# Side-chain changes in a minibinder against an HNH Cas9-type domain-containing protein

The target was an HNH Cas9-type domain-containing protein from Gammaproteobacteria.

Target sequence: MAKDTPSMAKNKIKRCLWAIYDQHPKKSEVDSLWTYFESKCAYCGVEIERSSRTGHVDHLIPSAEGGSNSIHNHVLACARCNGDEKREEDWLTFLSKKSGKSSIFEQRRSNIEEWLSLMPPNGTNTALKSEVEKVVDKALKDFDSAVAQVRSLINVNDRG

Starting binder sequence: GRRRRRRRRRRRRRGELTLEEREWLQNNFPKILRVLFKMLRLALAAARRRGNRHQTRSTIDQVDDKLQQLAAILFLQQ

Here is the predicted structure of the unmutated complex.
Amino acid sequence: MAKDTPSMAKNKIKRCLWAIYDQHPKKSEVDSLWTYFESKCAYCGVEIERSSRTGHVDHLIPSAEGGSNSIHNHVLACARCNGDEKREEDWLTFLSKKSGKSSIFEQRRSNIEEWLSLMPPNGTNTALKSEVEKVVDKALKDFDSAVAQVRSLINVNDRG
Amino acid sequence: GRRRRRRRRRRRRRGELTLEEREWLQNNFPKILRVLFKMLRLALAAARRRGNRHQTRSTIDQVDDKLQQLAAILFLQQ
């Protein structure tokens, strides 16, 4: 299989540049998330042993809906809630389904909302985001130009 | 002289707060502070039950970092 295509390279460049703007959580931030949720699933309350690797640190508000990579936009979830049940559901609706009783729902909702409240505003700095987008677009265009230059050089040196 | 210092001067403001972030912290100070103290309580409780000092230290350090950011904003506003 050919793995080194220009398209794959551009996708990687784009993702790497955007990750500088919207940084993924650091290990120490993941540590604090496990502490905050007391090693329990934010949705169903089941205790998760961290070393078992059955716990998931997942976006609360998906990236497709504008959610950032901030650790505060993540929750600890068990494999059942994360992989089998929630993928397409709004987190508040899903939480209501999993909690059973209204007092348990309110406790878990408040717990999640308090964690989320530490998330800095992200998508409202449209000027900075627009500047980053310009840099990303230029890098992709420069890469396209480099691809064209290499192809032109090969054509000039082709004696066949 | 001063040339050596200017050449090496800290330029970066990596981790500096944007204007929007500073306003958010300032406007939400009491709520943010309550959640930070909640994180501290949970870290101390976890250390007592499990003895996980590395995870507890990481959590305390992050609370401390956020508190320092808030203090800096409050002092600049004065």

All structures and effects on binding described here are computed predictions, not measurements.

## Variant 1

K38F and Q55I together sharply decreased predicted affinity relative to the starting design, which remained the baseline. In the binder's first helix, K38 had formed a salt bridge with target E114 and hydrogen bonds with Y36 and N111. In its second helix, Q55 had hydrogen-bonded to target T35 and R50. Neither hydrophobic replacement can make these bonds, a plausible cause, although the variant could not be docked reliably.

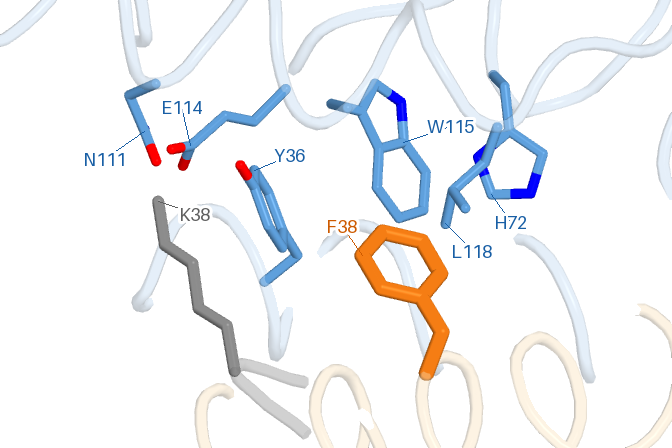
K38F (old side chain gray, new orange) is overlaid on the earlier pose near target Y36, N111 and E114 (blue). The close-ups each come from a single predicted structure, whose polar contacts are dashed; some don't hold up in repeat predictions, and the text doesn't count them.

## Variant 2

With E21Q and M39I, both in the first helix, the modelled interface improved, and this variant became the baseline. Binder Q21 packed against target P120 and P121, which E21 had only grazed. I39 kept the methionine's contacts with target Y36 and W115, where a less flexible side chain may be an advantage. Elsewhere, binder K66 gained a hydrogen bond to target H72, while binder Q62 lost one to S32. Neither change could be credited separately.

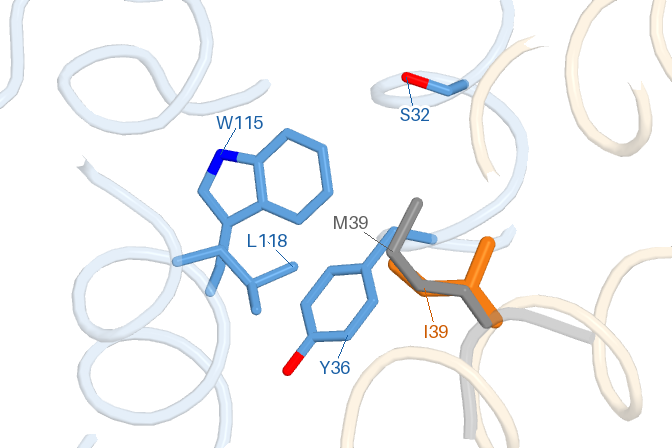
M39I is shown with target Y36, W115 and L118.

## Variant 3

Predicted affinity rose with E20F and K66E, and both were carried into the baseline. Binder E20 had packed only on target P121, whereas the phenylalanine also covered G123 and T124, a surface that may suit a flat ring. In the second helix, E66 kept a hydrogen bond to target H72 and added packing against it. Binder D65 also gained a salt bridge with target K26, so either end of the interface could have contributed.

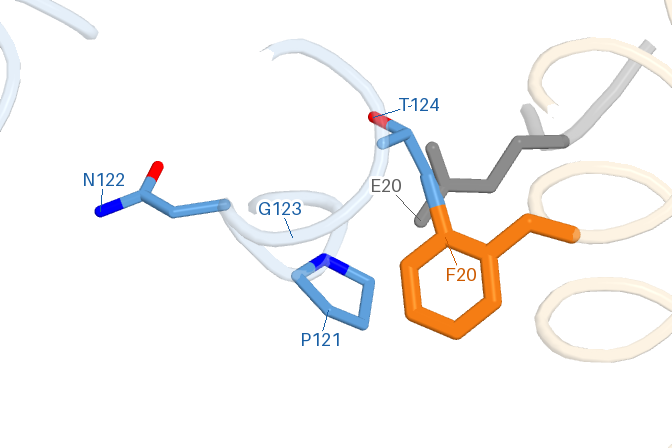
E20F is shown with target P121, G123 and T124.

## Variant 4

L42V and D64E made the modelled interface deteriorate severely, and both were discarded. Binder L42, late in the first helix, had packed on target Y36 and E38; the shorter valine touched T35 and E38 instead. The salt bridge from binder K38 to target E114 and the packing of binder I39 on W115 disappeared. Position 64 had no lasting target contact in either form, so valine was the likelier cause.

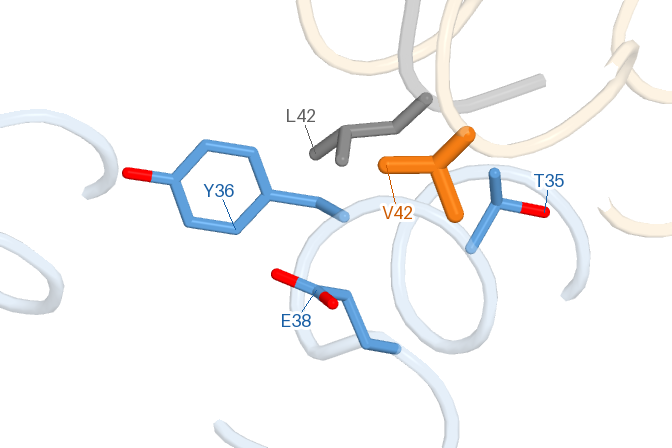
L42V is shown with target T35, Y36 and E38.

## Variant 5

Combining W24F with T59V caused a steep fall in predicted affinity, leaving the baseline in place. Binder W24, in the first helix, had spanned target L118 through P121, and T59, in the second, had hydrogen-bonded to target T35 and the D31 backbone. The changes shrank the ring and removed the hydroxyl, but without a dependable model of the complex, their roles were unclear.

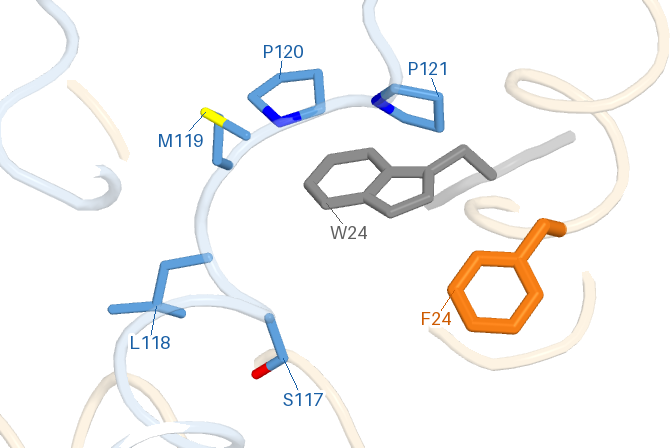
W24F is overlaid on the earlier pose beside target L118, M119, P120 and P121.

## Variant 6

L19A and W24F decreased predicted affinity and were not retained. Binder position 19 had no persistent target contact before or after. F24 kept only target P121, losing L118, M119 and P120, which suggested that the smaller ring covered this patch less well.

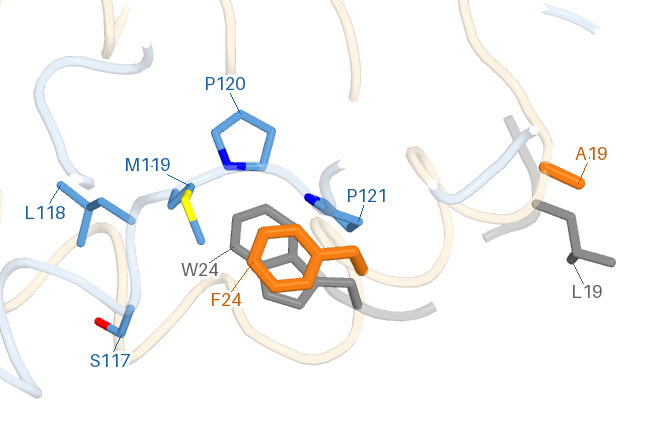
W24F and L19A are shown with target residues S117 through P121.

## Variant 7

The modelled interface deteriorated markedly with F20E and T59V, so the baseline stood. The restored glutamate at binder position 20 only brushed target G123, and V59 lost the threonine's hydrogen bonds and packing around target D31, S32 and T35. The binder shifted, consistent with a weakened hold in both helices.

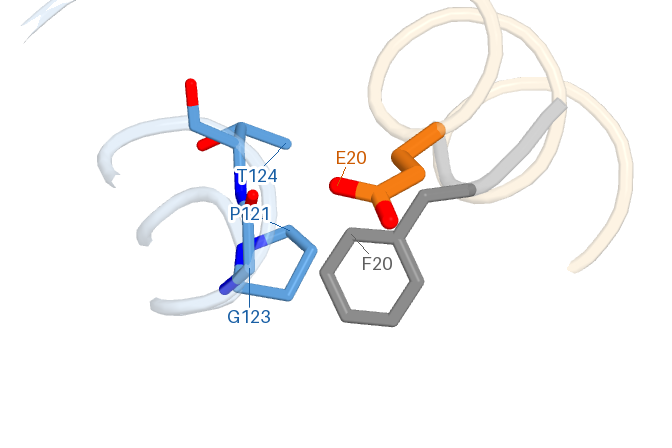
F20E is shown with target P121, G123 and T124.

## Variant 8

Predicted affinity fell far below the baseline with L36A and Q55E, and neither was kept. Binder L36 had packed on target L118, and Q55 had packed on D31 while bonding to T35 and R50. Both positions lost their stable contacts, and the binder moved. Alanine was probably too short, while glutamate may have been repelled by target D31.

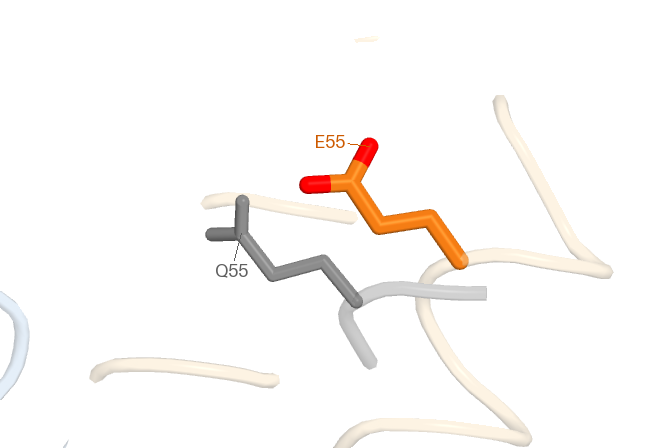
Q55E is shown with the old binder overlaid on the new pose and no target residue close enough to draw.

## Variant 9

S58K with T59V produced a large decrease in predicted affinity and was set aside. These second-helix neighbours had both hydrogen-bonded to target D31, and neither replacement held a steady contact. Lysine formed no salt bridge with that aspartate, suggesting that the site favored small hydroxyl groups over a long, oppositely charged chain.

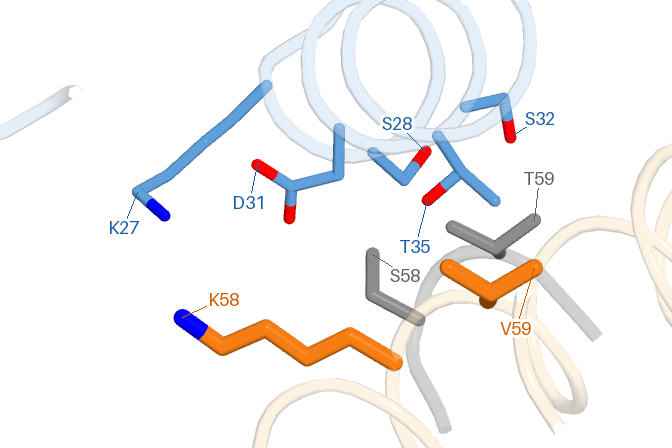
T59V and S58K are shown with target D31, S32 and T35.

## Variant 10

Under L17N and L42D, the modelled interface deteriorated, and the baseline was retained. Binder N17 still packed on target T124, as the leucine had. D42, however, traded hydrophobic packing for a negative charge near target E38, a likely source of repulsion. Binder K38 also lost its bonds to target N111 and E114.

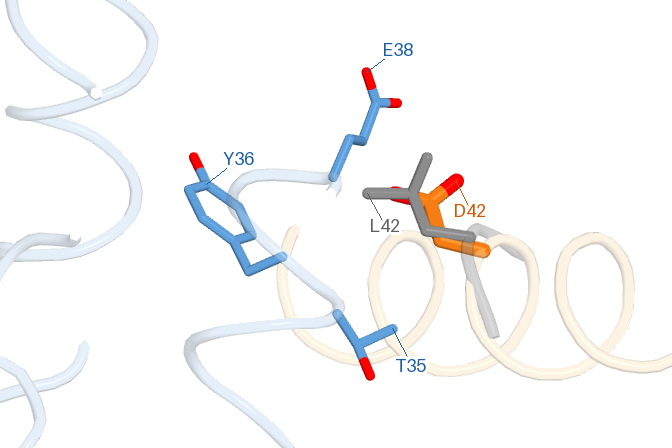
L42D is shown with target T35, Y36 and E38.

## Variant 11

R13I and Q21T left predicted affinity essentially unchanged and were not adopted. In the binder's first helix, I13 packed on target A127, L128 and E131, where arginine had only skimmed A127. Position 21 touched target T124 lightly both before and after. The added packing at the edge of the interface brought no evident net benefit.

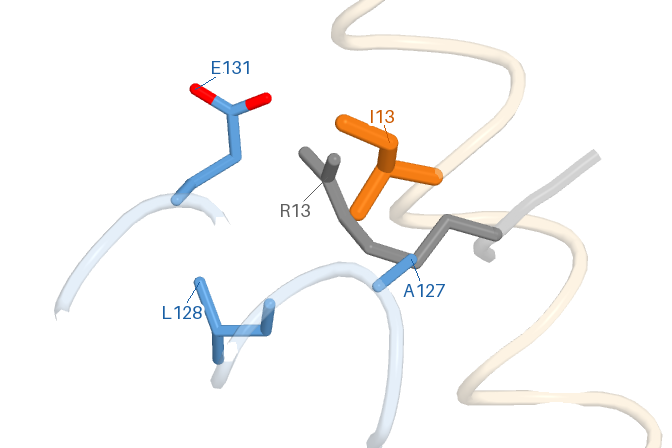
R13I is shown with target A127, L128 and E131.

## Variant 12

Predicted affinity decreased with I32K and L42Y, and both were dropped. Binder K32 still touched target L118, while Y42 kept target Y36 and E38 and added T35. A charge against the hydrophobic L118, or a bulky ring at position 42, may have outweighed the extra contact. The salt bridge from binder D65 to target K26 was also lost, although new polar contacts formed elsewhere.

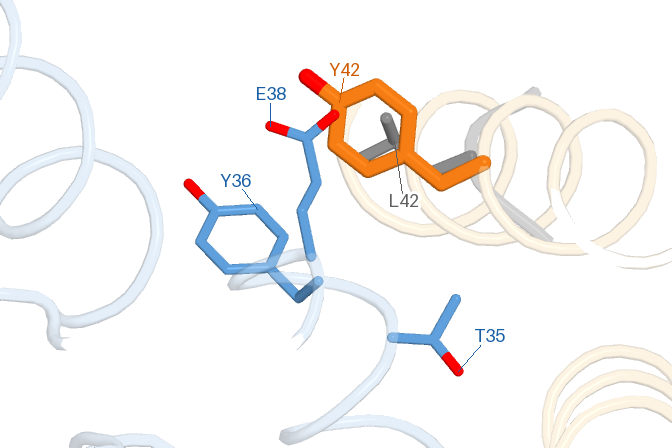
L42Y is shown with target T35, Y36 and E38.

## Variant 13

R9G and Q55R made predicted affinity fall, so the baseline did not change. Binder position 9 had no regular target contact either way. R55 still packed on target D31, but lost the glutamine's hydrogen bonds and brought a positive charge near target R50. Together with variant 8, this suggested that a site flanked by opposite charges suits a neutral amide.

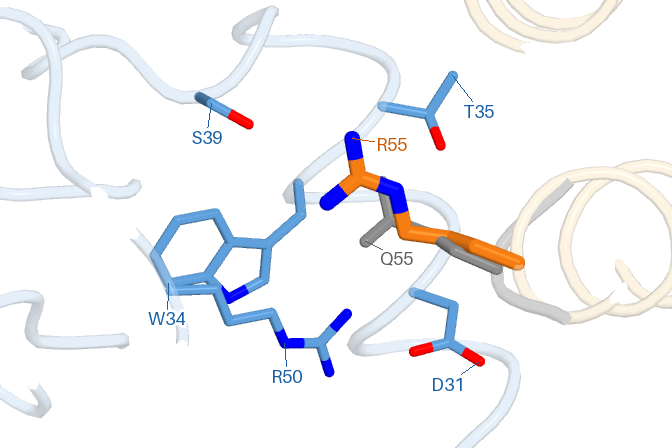
Q55R is shown with target D31, T35 and R50.

## Variant 14

With W24F and I32V, the modelled interface deteriorated greatly, and the pair was rejected. Binder F24 this time kept contact with target L118 through P121, and V32 still touched L118, so the contacts did not explain the result. Two smaller side chains may simply have packed less tightly around the same leucine.

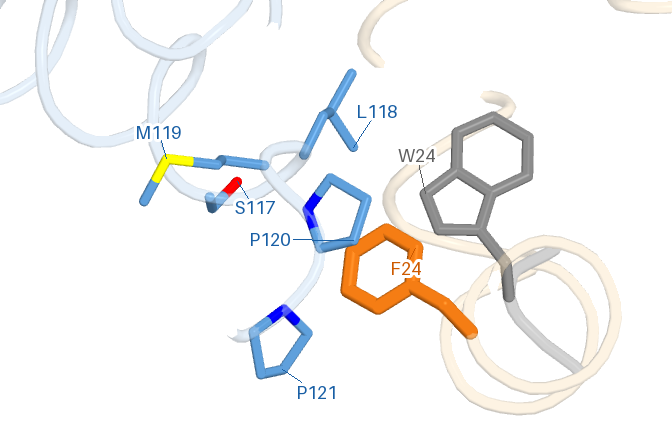
W24F is shown beside target S117 through P121, with the old binder overlaid on the new pose.

## Variant 15

K38N and I39F led to a sharp fall in predicted affinity and were not carried forward. No trustworthy binding position emerged. Asparagine could not reproduce the salt bridge from binder K38 to target E114, and phenylalanine may have been too large for the space I39 occupied against target Y36 and W115.

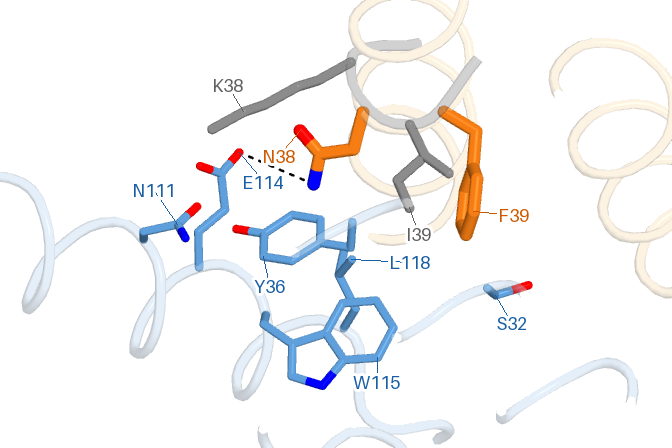
I39F and K38N are shown with target Y36, N111, E114 and W115.

## Variant 16

Predicted affinity decreased steeply with I39M and L42I, and the baseline stayed. Binder M39 kept target Y36 and W115, while I42 exchanged target E38 for T35. In the other helix, binder Q55 lost its contacts with target D31, T35 and R50. As in variant 4, a β-branched residue at position 42 may have disturbed how the binder sat, although the return to methionine could also have contributed.

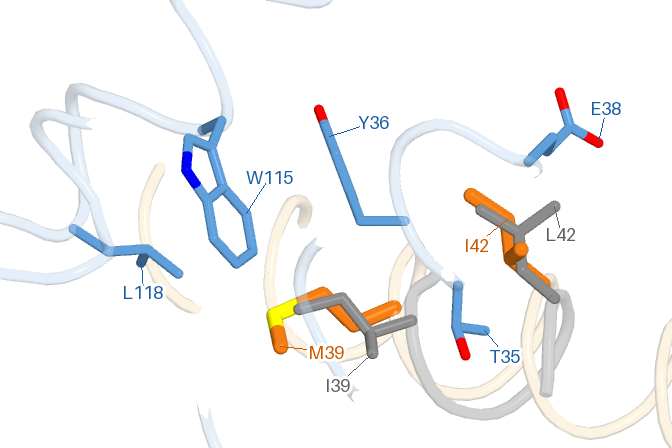
I39M and L42I are shown with target T35, Y36, E38 and W115.

## Final design and target preferences

The best design was variant 3, carrying E20F, E21Q, M39I and K66E. Its interface was modelled with confidence, and its predicted affinity was far above that of the start.

Final binder sequence: GRRRRRRRRRRRRRGELTLFQREWLQNNFPKILRVLFKILRLALAAARRRGNRHQTRSTIDQVDDELQQLAAILFLQQ

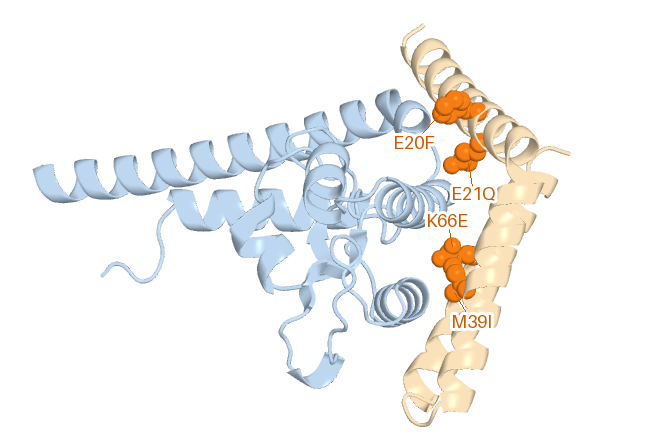
The final complex is shown with the target pale blue, the binder pale orange and side chains differing from the start as orange spheres.

Because changes came in pairs, preferences at single positions remained inferences. In the binder's first helix, the predictions favored aromatic F20 and W24 over the target's L118–T124 stretch, and large aliphatic I32 and L36 against target L118. They also favored I39 against target Y36 and W115, leucine at position 42, and a long, positive K38 reaching target N111 and E114.

In the second helix, the predictions favored polar side chains: neutral Q55 bonding to target T35 and R50, the hydroxyls of S58 and T59 at target D31, Q62 at target S28, and acidic D65 and E66 at target K26 and H72, respectively.

The predictions disfavored smaller side chains at binder positions 24, 32 and 36, charge at 32, 42 or 55, and β-branched or aromatic residues at 42. They also argued against giving up the charge of binder K38 or the hydrogen bonds of Q55, S58 and T59.